Designing a nanobody against a NifU domain-containing protein

The target is a nitrogen-fixing NifU domain-containing protein from Acidobacteriaceae; the sequence may be one domain of it. The binder is a nanobody, a single antibody domain that grips mainly through three loops, CDR1, CDR2 and CDR3. Both chains are numbered sequentially from their first residue, so the nanobody numbers follow no antibody scheme.

Target sequence: MAASAVVIESIGENQSASAASPQPRKPSEFKVQTDRVEKLAARLEQANDPETRATALELVQSVIELHGAALQALIDRCIATEEGERILNEALQDDLVSSMFLLHNLHPDDLETRVLRGIESVRPYLQEHGGDCELAGLDNGIVRLRLHGNCGSCPSSSLTLKNAVEEALFQAAPDIKEIIAENSAAKPATSNLVMIQ
Starting nanobody: EVQLVESGGGLVQAGGSLRLSCAASGSISRINFKRWYRQAPGKQRELVASINYLRSTLYVDSVKGRFTISRDNAENTLYLQMNSLKPEDTAVYYCWDSTFGINAVSYWGQGTQVTVSS

Predicted structure:
């Protein structure tokens, strides 16, 4: 039923999934607008008239697809030249641009790649505090992390490290649905993904 | 329908090099994510390398420094330069391509055999 609304709801929910953080933060303009769209879509799904509900949800999906098609056409022209690729790479450092690419499933990196980047971004901080983490699994938007050292211990001092990991992951991959931490003594030996840029 | 066609496989002595290519039999969007996978006899298919449409790359540790993934966006063709080959690299190599957008579609190649003799 609500395919467009489901996509929007997933992105909006992931962007606000730091419910464990005690400090409120002002949401970005993108987050504010996606939350509004999510709420309106939820109201439409509760409408009593099935035909009106279906038509309204189809309208929302069609508008999203129209904008996605336009964005895709723009990207195609950009990647025809090296200069256009460079400009697009730079534009993707802007959170709003990156979020729009994710909304339309046009971001150049898949979810696993973006999660791995988030882990690498926080790894120096973890190592300074005697810890480390690695990706243990990724399925259906659920990220499973294996924590080592102080990150795996449960005292309140490790809560700050968990919050830093979660913040880095949601910054790199705002479309994550859930992060689950698992304690482990050893990492797998066989297949490691390494970003080369 | 569209099919991905690998070429460039073959038999090579350890320490040698091969260059694999993958082209589509039809039109596929250049806004895509491309990968090489390999499958050795009796093993599961495993990722070797990937490259996104802005040419950012990722490799598994066992091939890093020896293999180079690249793409030609004008022809939407994927390459894998394999240097310093080892007998453990012996496998069927598959290209994989996934388009983006709401109607994203993925495609697999038929595979090309790479055999590295000791």
């Amino acid at each position: 039923m609500a395919a467009s609304a489901v996509v929007i709801e997933s992105i909006g929910e992931n962007q606000s999934a730091s419910a464990a953080s005690p400090q409120p933060r002002k949401p970005s303009e993108f987050k504010v607008q996606t939350d509004r769209v999510e709420k309106l879509a939820a109201r439409l799904e509760q409408a009593n008239d099935p035909e009106t509900r279906a038509t309204a949800l189809e309208l929302v999906q069609s508008v999203i697809e129209l904008h996605g098609a336009a964005l895709q056409a723009l990207i195609d022209r950009c990647i025809a030249t090296e200069e256009g690729e460079r400009i697009l790479n730079e534009a993707l450092q802007d959170d709003l641009v990156s979020s729009m690419f994710l909304l339309h499933n046009l971001h150049p990196d898949d979810l696993e790649t973006r999660v791995l980047r988030g882990i690498e971004s926080v790894r120096p901080y973890l190592q300074e505090h005697g810890g480390d983490c690695e990706l243990a699994g990724l399925d259906n938007g659920i990220v499973r992390l294996r924590l080592h050292g102080n990150c795996g211990s449960c005292p309140s001092s490790s809560l700050t490290l968990k919050n830093a990991v979660e913040e880095a992951l949601f910054q790199a991959a705002p479309d994550i649905k859930e992060i689950i931490a698992e304690n482990s003594a050893a990492k797998p030996a066989t297949s490691n993904l390494v970003m080369i840029q | 329908e569209v099919q991905l066609v690998e070429s460039g496989g073959g038999l090579v002595q350890a320490g040698g090099s091969l260059r694999l290519s993958c082209a589509a039999s039809g039109s596929i969007s250049r806004i895509n994510f491309k990968r090489w996978y390999r499958q050795a006899p009796g093993k599961q298919r495993e990722l070797v390398a990937s490259i996104n449409y802005l040419r950012s790359t990722l490799y598994v540790d066992s091939v890093k420094g020896r293999f180079t993934i690249s793409r030609d966006n004008a022809e939407n063709t994927l390459y894998l330069q394999m240097n310093s080959l080892k007998p453990e690299d012996t496998a069927v190599y598959y290209c994989w391509d996934s388009t983006f957008g709401i109607n994203a579609v993925s495609y697999w190649g038929q595979g090309t055999q790479v055999t590295v003799s000791s």

Every structure and every binding outcome here is computed; nobody has made these proteins or measured their binding.

The starting design sits on target helices and the loop that includes N105 to D110. In CDR1, binder R30 pairs with target D76, I31 packs beside it, and R35 forms a salt bridge with D110. In CDR2, binder N52, Y53 and L54 gather around P108, R55 pairs with E85, and T57, L58 and Y59 reach the stretch from L193 to I196, near the end of the target chain. In CDR3, binder F100 and G101 meet N105, and I102 packs on E65. The best design so far is called the template, and this design is the first one. Each trial changes the current template.

1. Q: Is binding to the target worse or better with F33→H + L58→Y?
A: Neither; it is predicted to be about unchanged, and the template stays. In CDR1, F33 packs on target D110, while H33 makes only light contact with P108, D110 and T113. In CDR2, L58 packs on L193 and M195, while Y58 turns up against L116 and E120 as the whole pose shifts. One set of contacts seems to be traded for another of similar worth.

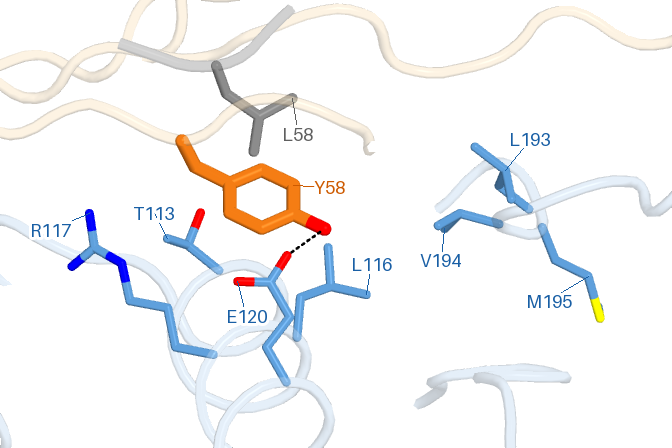
Binder L58→Y, with the old side chain in gray, the new one in orange and target residues including L116, E120, L193 and M195 in blue. In every panel, a dashed line is a polar contact in that particular model; the text goes by what most predictions agree on, which may be fewer bonds.

2. Q: Describe how the L54→Y + F100→R variant binds the target compared with the template.
A: It is predicted to bind far more weakly, so neither mutation is kept. In the template, L54 in CDR2 packs among target E85, L88, N89 and P108, and F100 in CDR3 packs on N105 and L106. With both changed, the model finds no docking it can trust, so there are no new contacts to read. The pair alone cannot show which mutation does the harm.

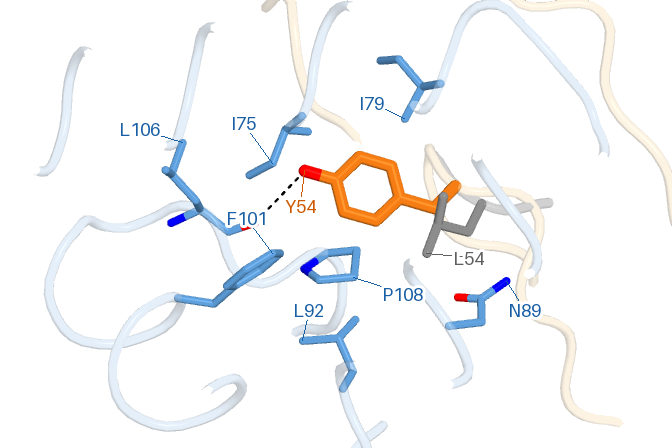
Binder L54→Y near target I75, I79, N89, L106 and P108.

3. Q: How does the N52→F variant stack up against the template on binding?
A: Far behind it, by prediction, and the template is unchanged. N52 in CDR2 packs on target P108 and hydrogen-bonds to D109. Phenylalanine is bulkier and its side chain cannot hydrogen-bond, which probably costs the link to D109. The modelled complex loses its reliable placement altogether.

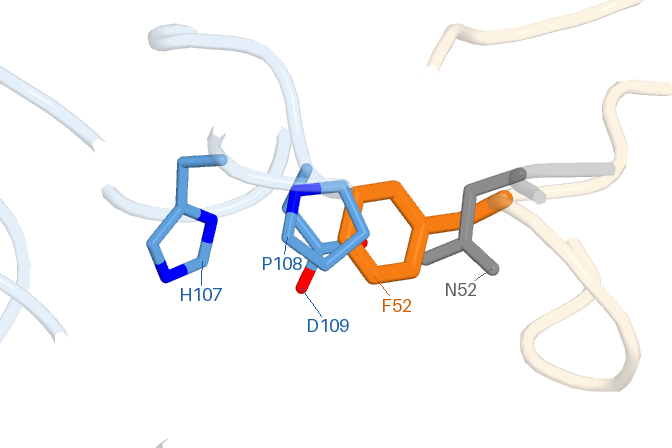
Binder N52→F, laid onto the earlier design's pose, near target H107, P108 and D109.

4. Q: Would Y53→N + L54→T be a gain or a loss for binding to the target?
A: A large loss, according to the prediction; the template stays. Y53 in CDR2 packs on target I75, I79 and P108, and its side chain hydrogen-bonds to the backbone of L106. Its neighbor L54 packs on E85, L88, N89 and P108. Both replacements are smaller and more polar, so lost nonpolar contact is a likely cause, though no dependable pose remains to confirm it and the two effects cannot be separated.

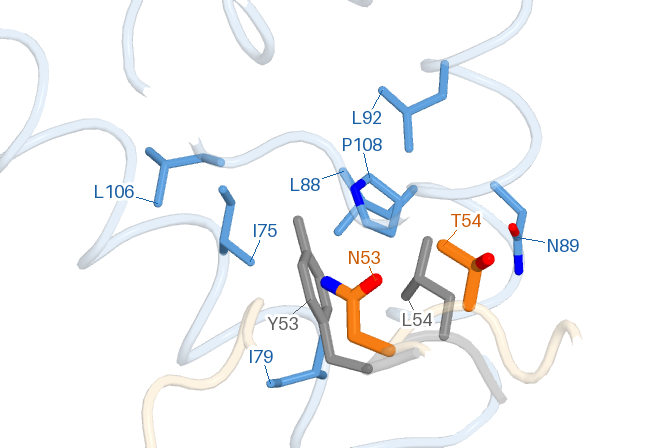
Binder Y53→N + L54→T, laid onto the earlier design's pose, near target I75, I79, L88, N89 and P108.

5. Q: Does the Y53→W + Y59→V variant weaken or strengthen the association of the binder with the target?
A: It weakens it greatly in the computed comparison, and the template is retained. Y53 combines packing on target I75, I79 and P108 with a hydrogen bond to the backbone of L106, while Y59, also in CDR2, packs on I196. Tryptophan is larger than tyrosine and valine is smaller, so either fit could suffer. The docking becomes uncertain, and the blame cannot be divided.

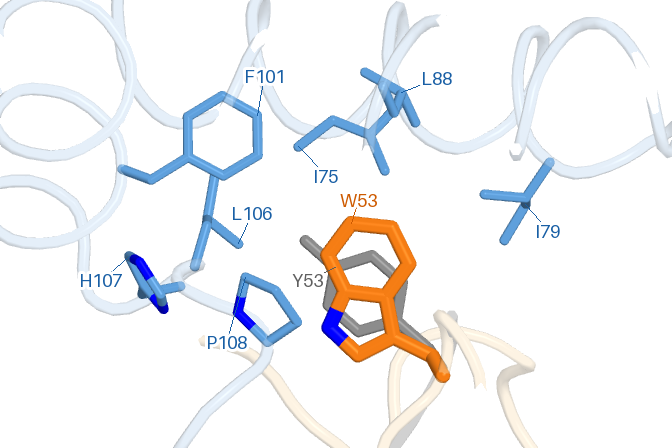
Binder Y53→W near target I75, I79, L88, L106 and P108.

6. Q: Is the G101→K variant predicted to bind the target more strongly?
A: No, it appears to bind more weakly, and glycine stays in the template. In CDR3, the backbone of G101 hydrogen-bonds to both the backbone and the side chain of target N105. K101 loses both bonds and only grazes Q72 and N105. Elsewhere, R30 drops its bond to the backbone of D76 and I102 its packing on E65, while L58 gains contact with T113. Glycine has almost no side chain, so any larger residue may crowd this close approach.

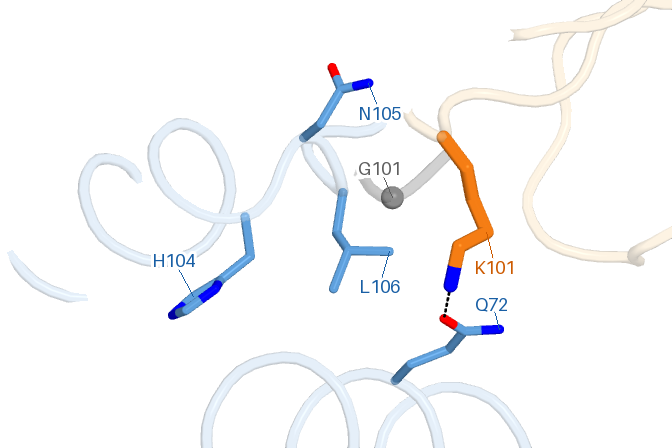
Binder G101→K near target Q72, H104, N105 and L106.

7. Q: Is binding to the target worse or better with G101→D?
A: Worse, by prediction, so the template still carries G101. Aspartate is shorter than lysine and has the opposite charge, yet it too loses both hydrogen bonds and leaves only a faint contact with target N105. R30 also loses its salt bridge with D76. Since both charges fail here, the added side chain itself is the likelier problem.

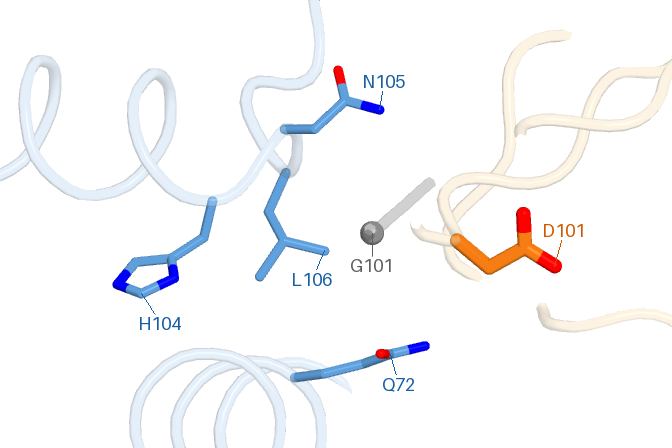
Binder G101→D near target Q72, H104, N105 and L106.

8. Q: Describe how the I31→F + F33→S variant binds the target compared with the template.
A: It is predicted to bind about as the template does, so the template is not replaced. In CDR1, I31 packs on target Q72, I75 and D76; F31 keeps the first two and exchanges D76 for L106. F33 packs on D110, whereas S33 has only a slight contact with P108. The pose shifts: L54 gains a backbone hydrogen bond to N89 and L58 packs on L116, while R30 loses its bond to the backbone of D76 and N73 its bond to E85. F100 moves from L106 to D110. These gains and losses may roughly cancel.

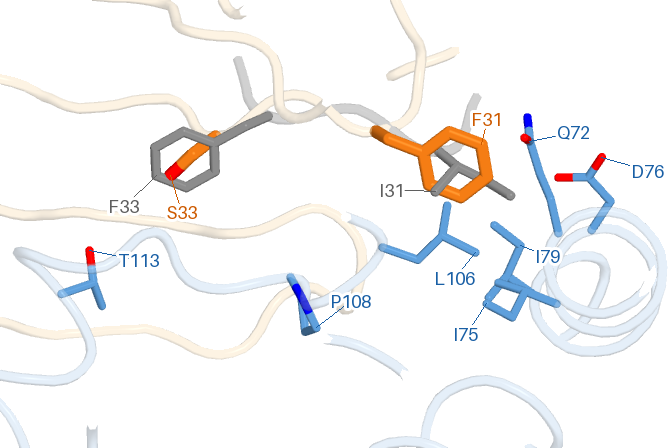
Binder I31→F + F33→S near target Q72, I75, D76, L106 and P108.

9. Q: How does the L54→Y variant stack up against the template on binding?
A: Far behind it in the prediction, and L54 remains. This is the CDR2 leucine that packs among target E85, L88, N89 and P108. Tyrosine is larger and carries a polar hydroxyl, so it may not fit the space leucine fills; the model gives no trustworthy pose. This mutation alone is enough to produce a collapse like that of trial 2, which leaves the share of F100→R there unknown.

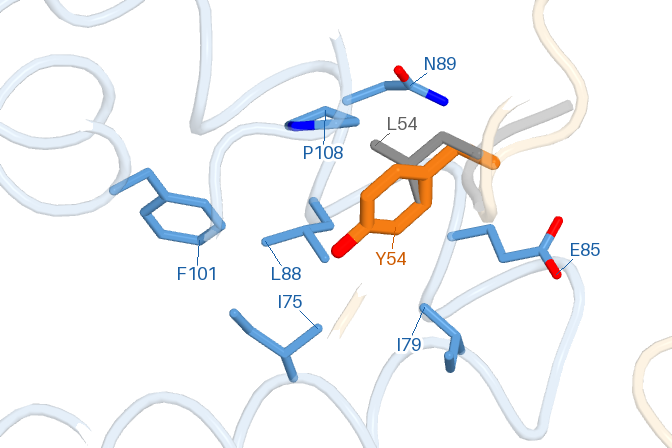
Binder L54→Y, laid onto the earlier design's pose, near target E85, L88, N89 and P108.

10. Q: Would L54→S be a gain or a loss for binding to the target?
A: A large loss is predicted, and the template keeps its leucine. Serine is small and polar, so it probably cannot replace the nonpolar packing of L54 on target E85, L88, N89 and P108. Again the model cannot settle on how the two proteins dock. Together with trial 9, this suggests that position 54 tolerates neither a larger aromatic residue nor a small polar one.

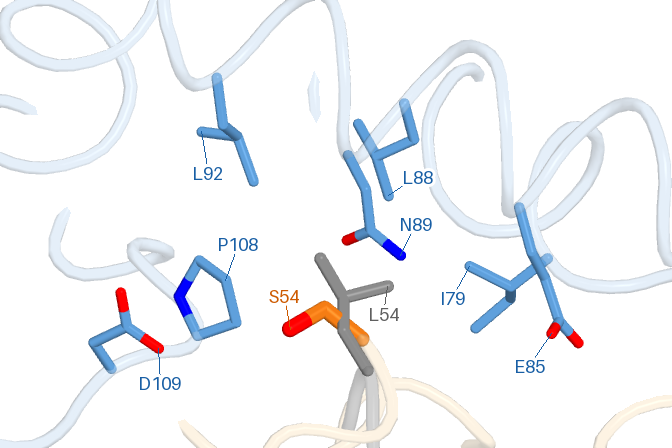
Binder L54→S near target E85, L88, N89, P108 and D109.

11. Q: Does the F33→Y + N52→E variant weaken or strengthen the association of the binder with the target?
A: It weakens it, by prediction, so neither mutation is carried forward. Y33 still packs on target D110, as F33 does. At position 52, glutamate keeps the packing on P108 but loses asparagine's hydrogen bond to D109 and puts a negative charge near that negative residue. Repulsion there is a plausible cause, though the mutations are not tested apart.

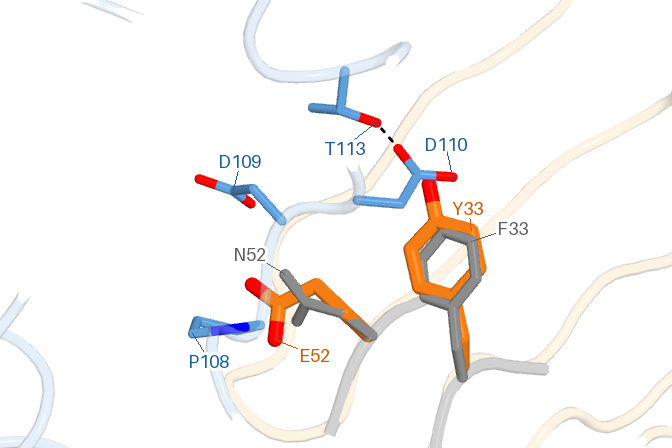
Binder F33→Y + N52→E near target P108, D109, D110 and T113.

12. Q: Is the T57→I variant predicted to bind the target more strongly?
A: No, it appears to bind more weakly, and T57 stays. In CDR2, threonine makes two hydrogen bonds to the backbone of target I196, one from its backbone and one from its side chain. I57 keeps the first and packs on I196, but its nonpolar side chain cannot make the second. In CDR1, N32 gains a bond to the backbone of H107 and F33 packs on P108 and D109, while R30 loses its bond to the backbone of D76 and I31 its packing on Q72 and I75. The lost polar contacts may outweigh the gains.

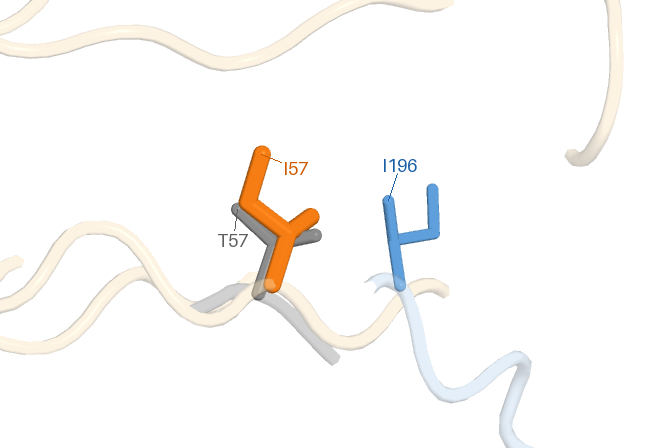
Binder T57→I near target I196.

13. Q: Is binding to the target worse or better with R35→K + I102→L?
A: Better, by prediction, and both mutations enter the new template. In CDR1, R35 forms a salt bridge with target D110; K35 keeps it and adds one with E112. In CDR3, L102 packs on E65 just as I102 does. The pose shifts, and N73 loses its hydrogen bond to E85. The second acidic partner for K35 may help, but the pair does not show how much each mutation contributes.

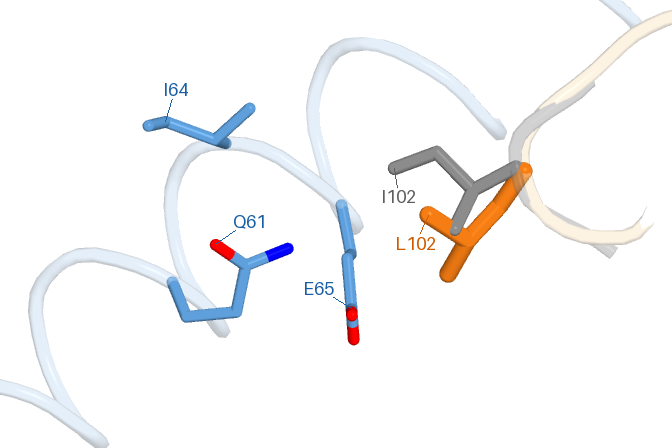
Binder I102→L near target Q61, I64 and E65.

14. Q: Describe how the F33→R variant binds the target compared with the template.
A: It is predicted to bind more tightly, and R33 joins K35 and L102 in the template. In the shifted pose, F33 packs on target P108, D109, D110 and T113. R33 gives up T113, keeps the other three, and adds hydrogen bonds to N105 and to the backbone of H107. Y37 also gains a bond to E112. A positively charged, polar side chain plausibly suits this loop better, with its two aspartates and exposed backbone.

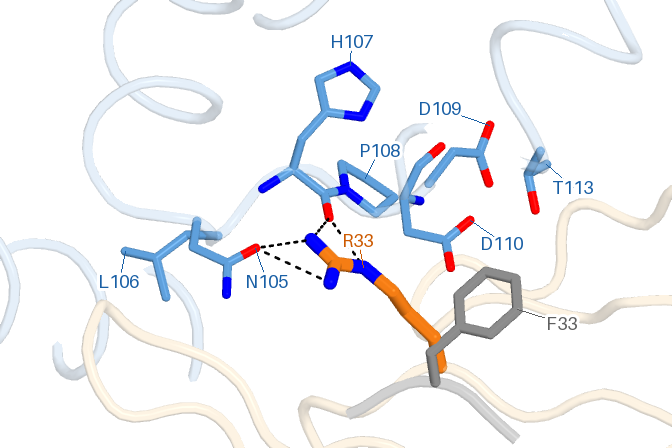
Binder F33→R near target N105, H107, P108, D109 and D110.

15. Q: How does the R30→W + S56→H variant stack up against the template on binding?
A: Behind it, by prediction, so R30 and S56 stay. In this template, R30 in CDR1 only brushes target D76 and I79, and W30 does no more than brush I79. In CDR2, S56 hydrogen-bonds to R117, while H56 bonds to N89 instead. Losing arginine's positive charge near D76 might matter, but these small changes do not clearly explain the result.

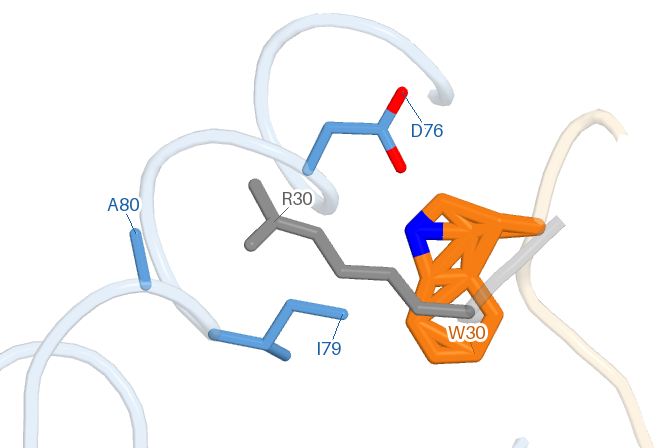
Binder R30→W near target D76, I79 and A80.

16. Q: Would L58→F + F100→N be a gain or a loss for binding to the target?
A: A gain, by prediction, and both mutations are carried forward. In CDR2, L58 packs on target T113, L116 and R117; the larger F58 keeps these and adds E120. In CDR3, F100 packs on L106; N100 keeps that contact and hydrogen-bonds to the backbone of N105 and H107. R30 now bonds to the backbone of I79 and forms a salt bridge with E85, and the backbone of T57 bonds to R117. Wider packing and new polar contacts may both help, but their shares are not separated.

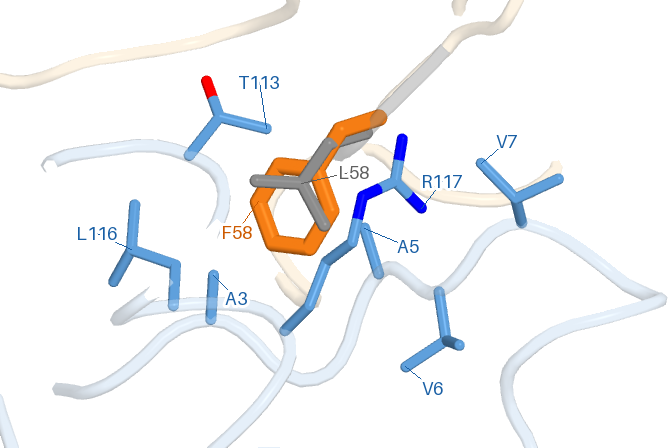
Binder L58→F near target T113, L116 and R117.

The last template is the best design overall, predicted to bind far more strongly than the start. It carries R33, K35, F58, N100 and L102.

Final nanobody: EVQLVESGGGLVQAGGSLRLSCAASGSISRINRKKWYRQAPGKQRELVASINYLRSTFYVDSVKGRFTISRDNAENTLYLQMNSLKPEDTAVYYCWDSTNGLNAVSYWGQGTQVTVSS

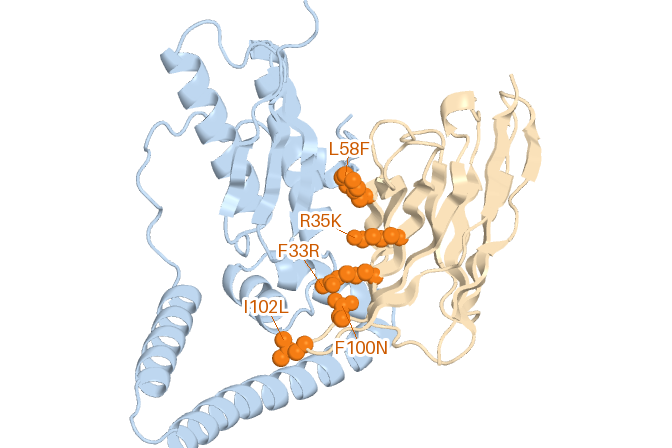
The whole final complex, with the target in pale blue, the binder in pale orange and the side chains that differ from the start as orange spheres.

What this target wants from a binder, as far as the predictions show, is a nonpolar center ringed by well-placed polar and positive groups. The clearest case is position 54, where leucine packs among E85, L88, N89 and P108: tyrosine and serine each fail badly on their own. Next to it, the predictions favor keeping Y53, which both packs and hydrogen-bonds, though its replacements were tried only alongside other mutations. Position 52 favors asparagine, which can bond to D109; phenylalanine fails alone, and glutamate does poorly in a pair.

Position 101 favors glycine, since both lysine and aspartate lose its bonds to N105. Position 57 favors threonine over isoleucine, even though its partner changes from I196 to R117 in the final pose.

Around D110 and E112, positive charge looks useful. Arginine at 33 is favored on its own evidence, while histidine and serine there, each in a pair, change little. Lysine at 35 is promising but was tested only with leucine at 102. Phenylalanine at 58, against T113, L116, R117 and E120, and asparagine at 100, bonding to the loop backbone, are favored as a pair, not proven singly. Keeping arginine at 30 also seems prudent, given its final salt bridge with E85.

The predictions advise against negative charge near D109, side chains at position 101, and either bulk or small polar groups in place of L54.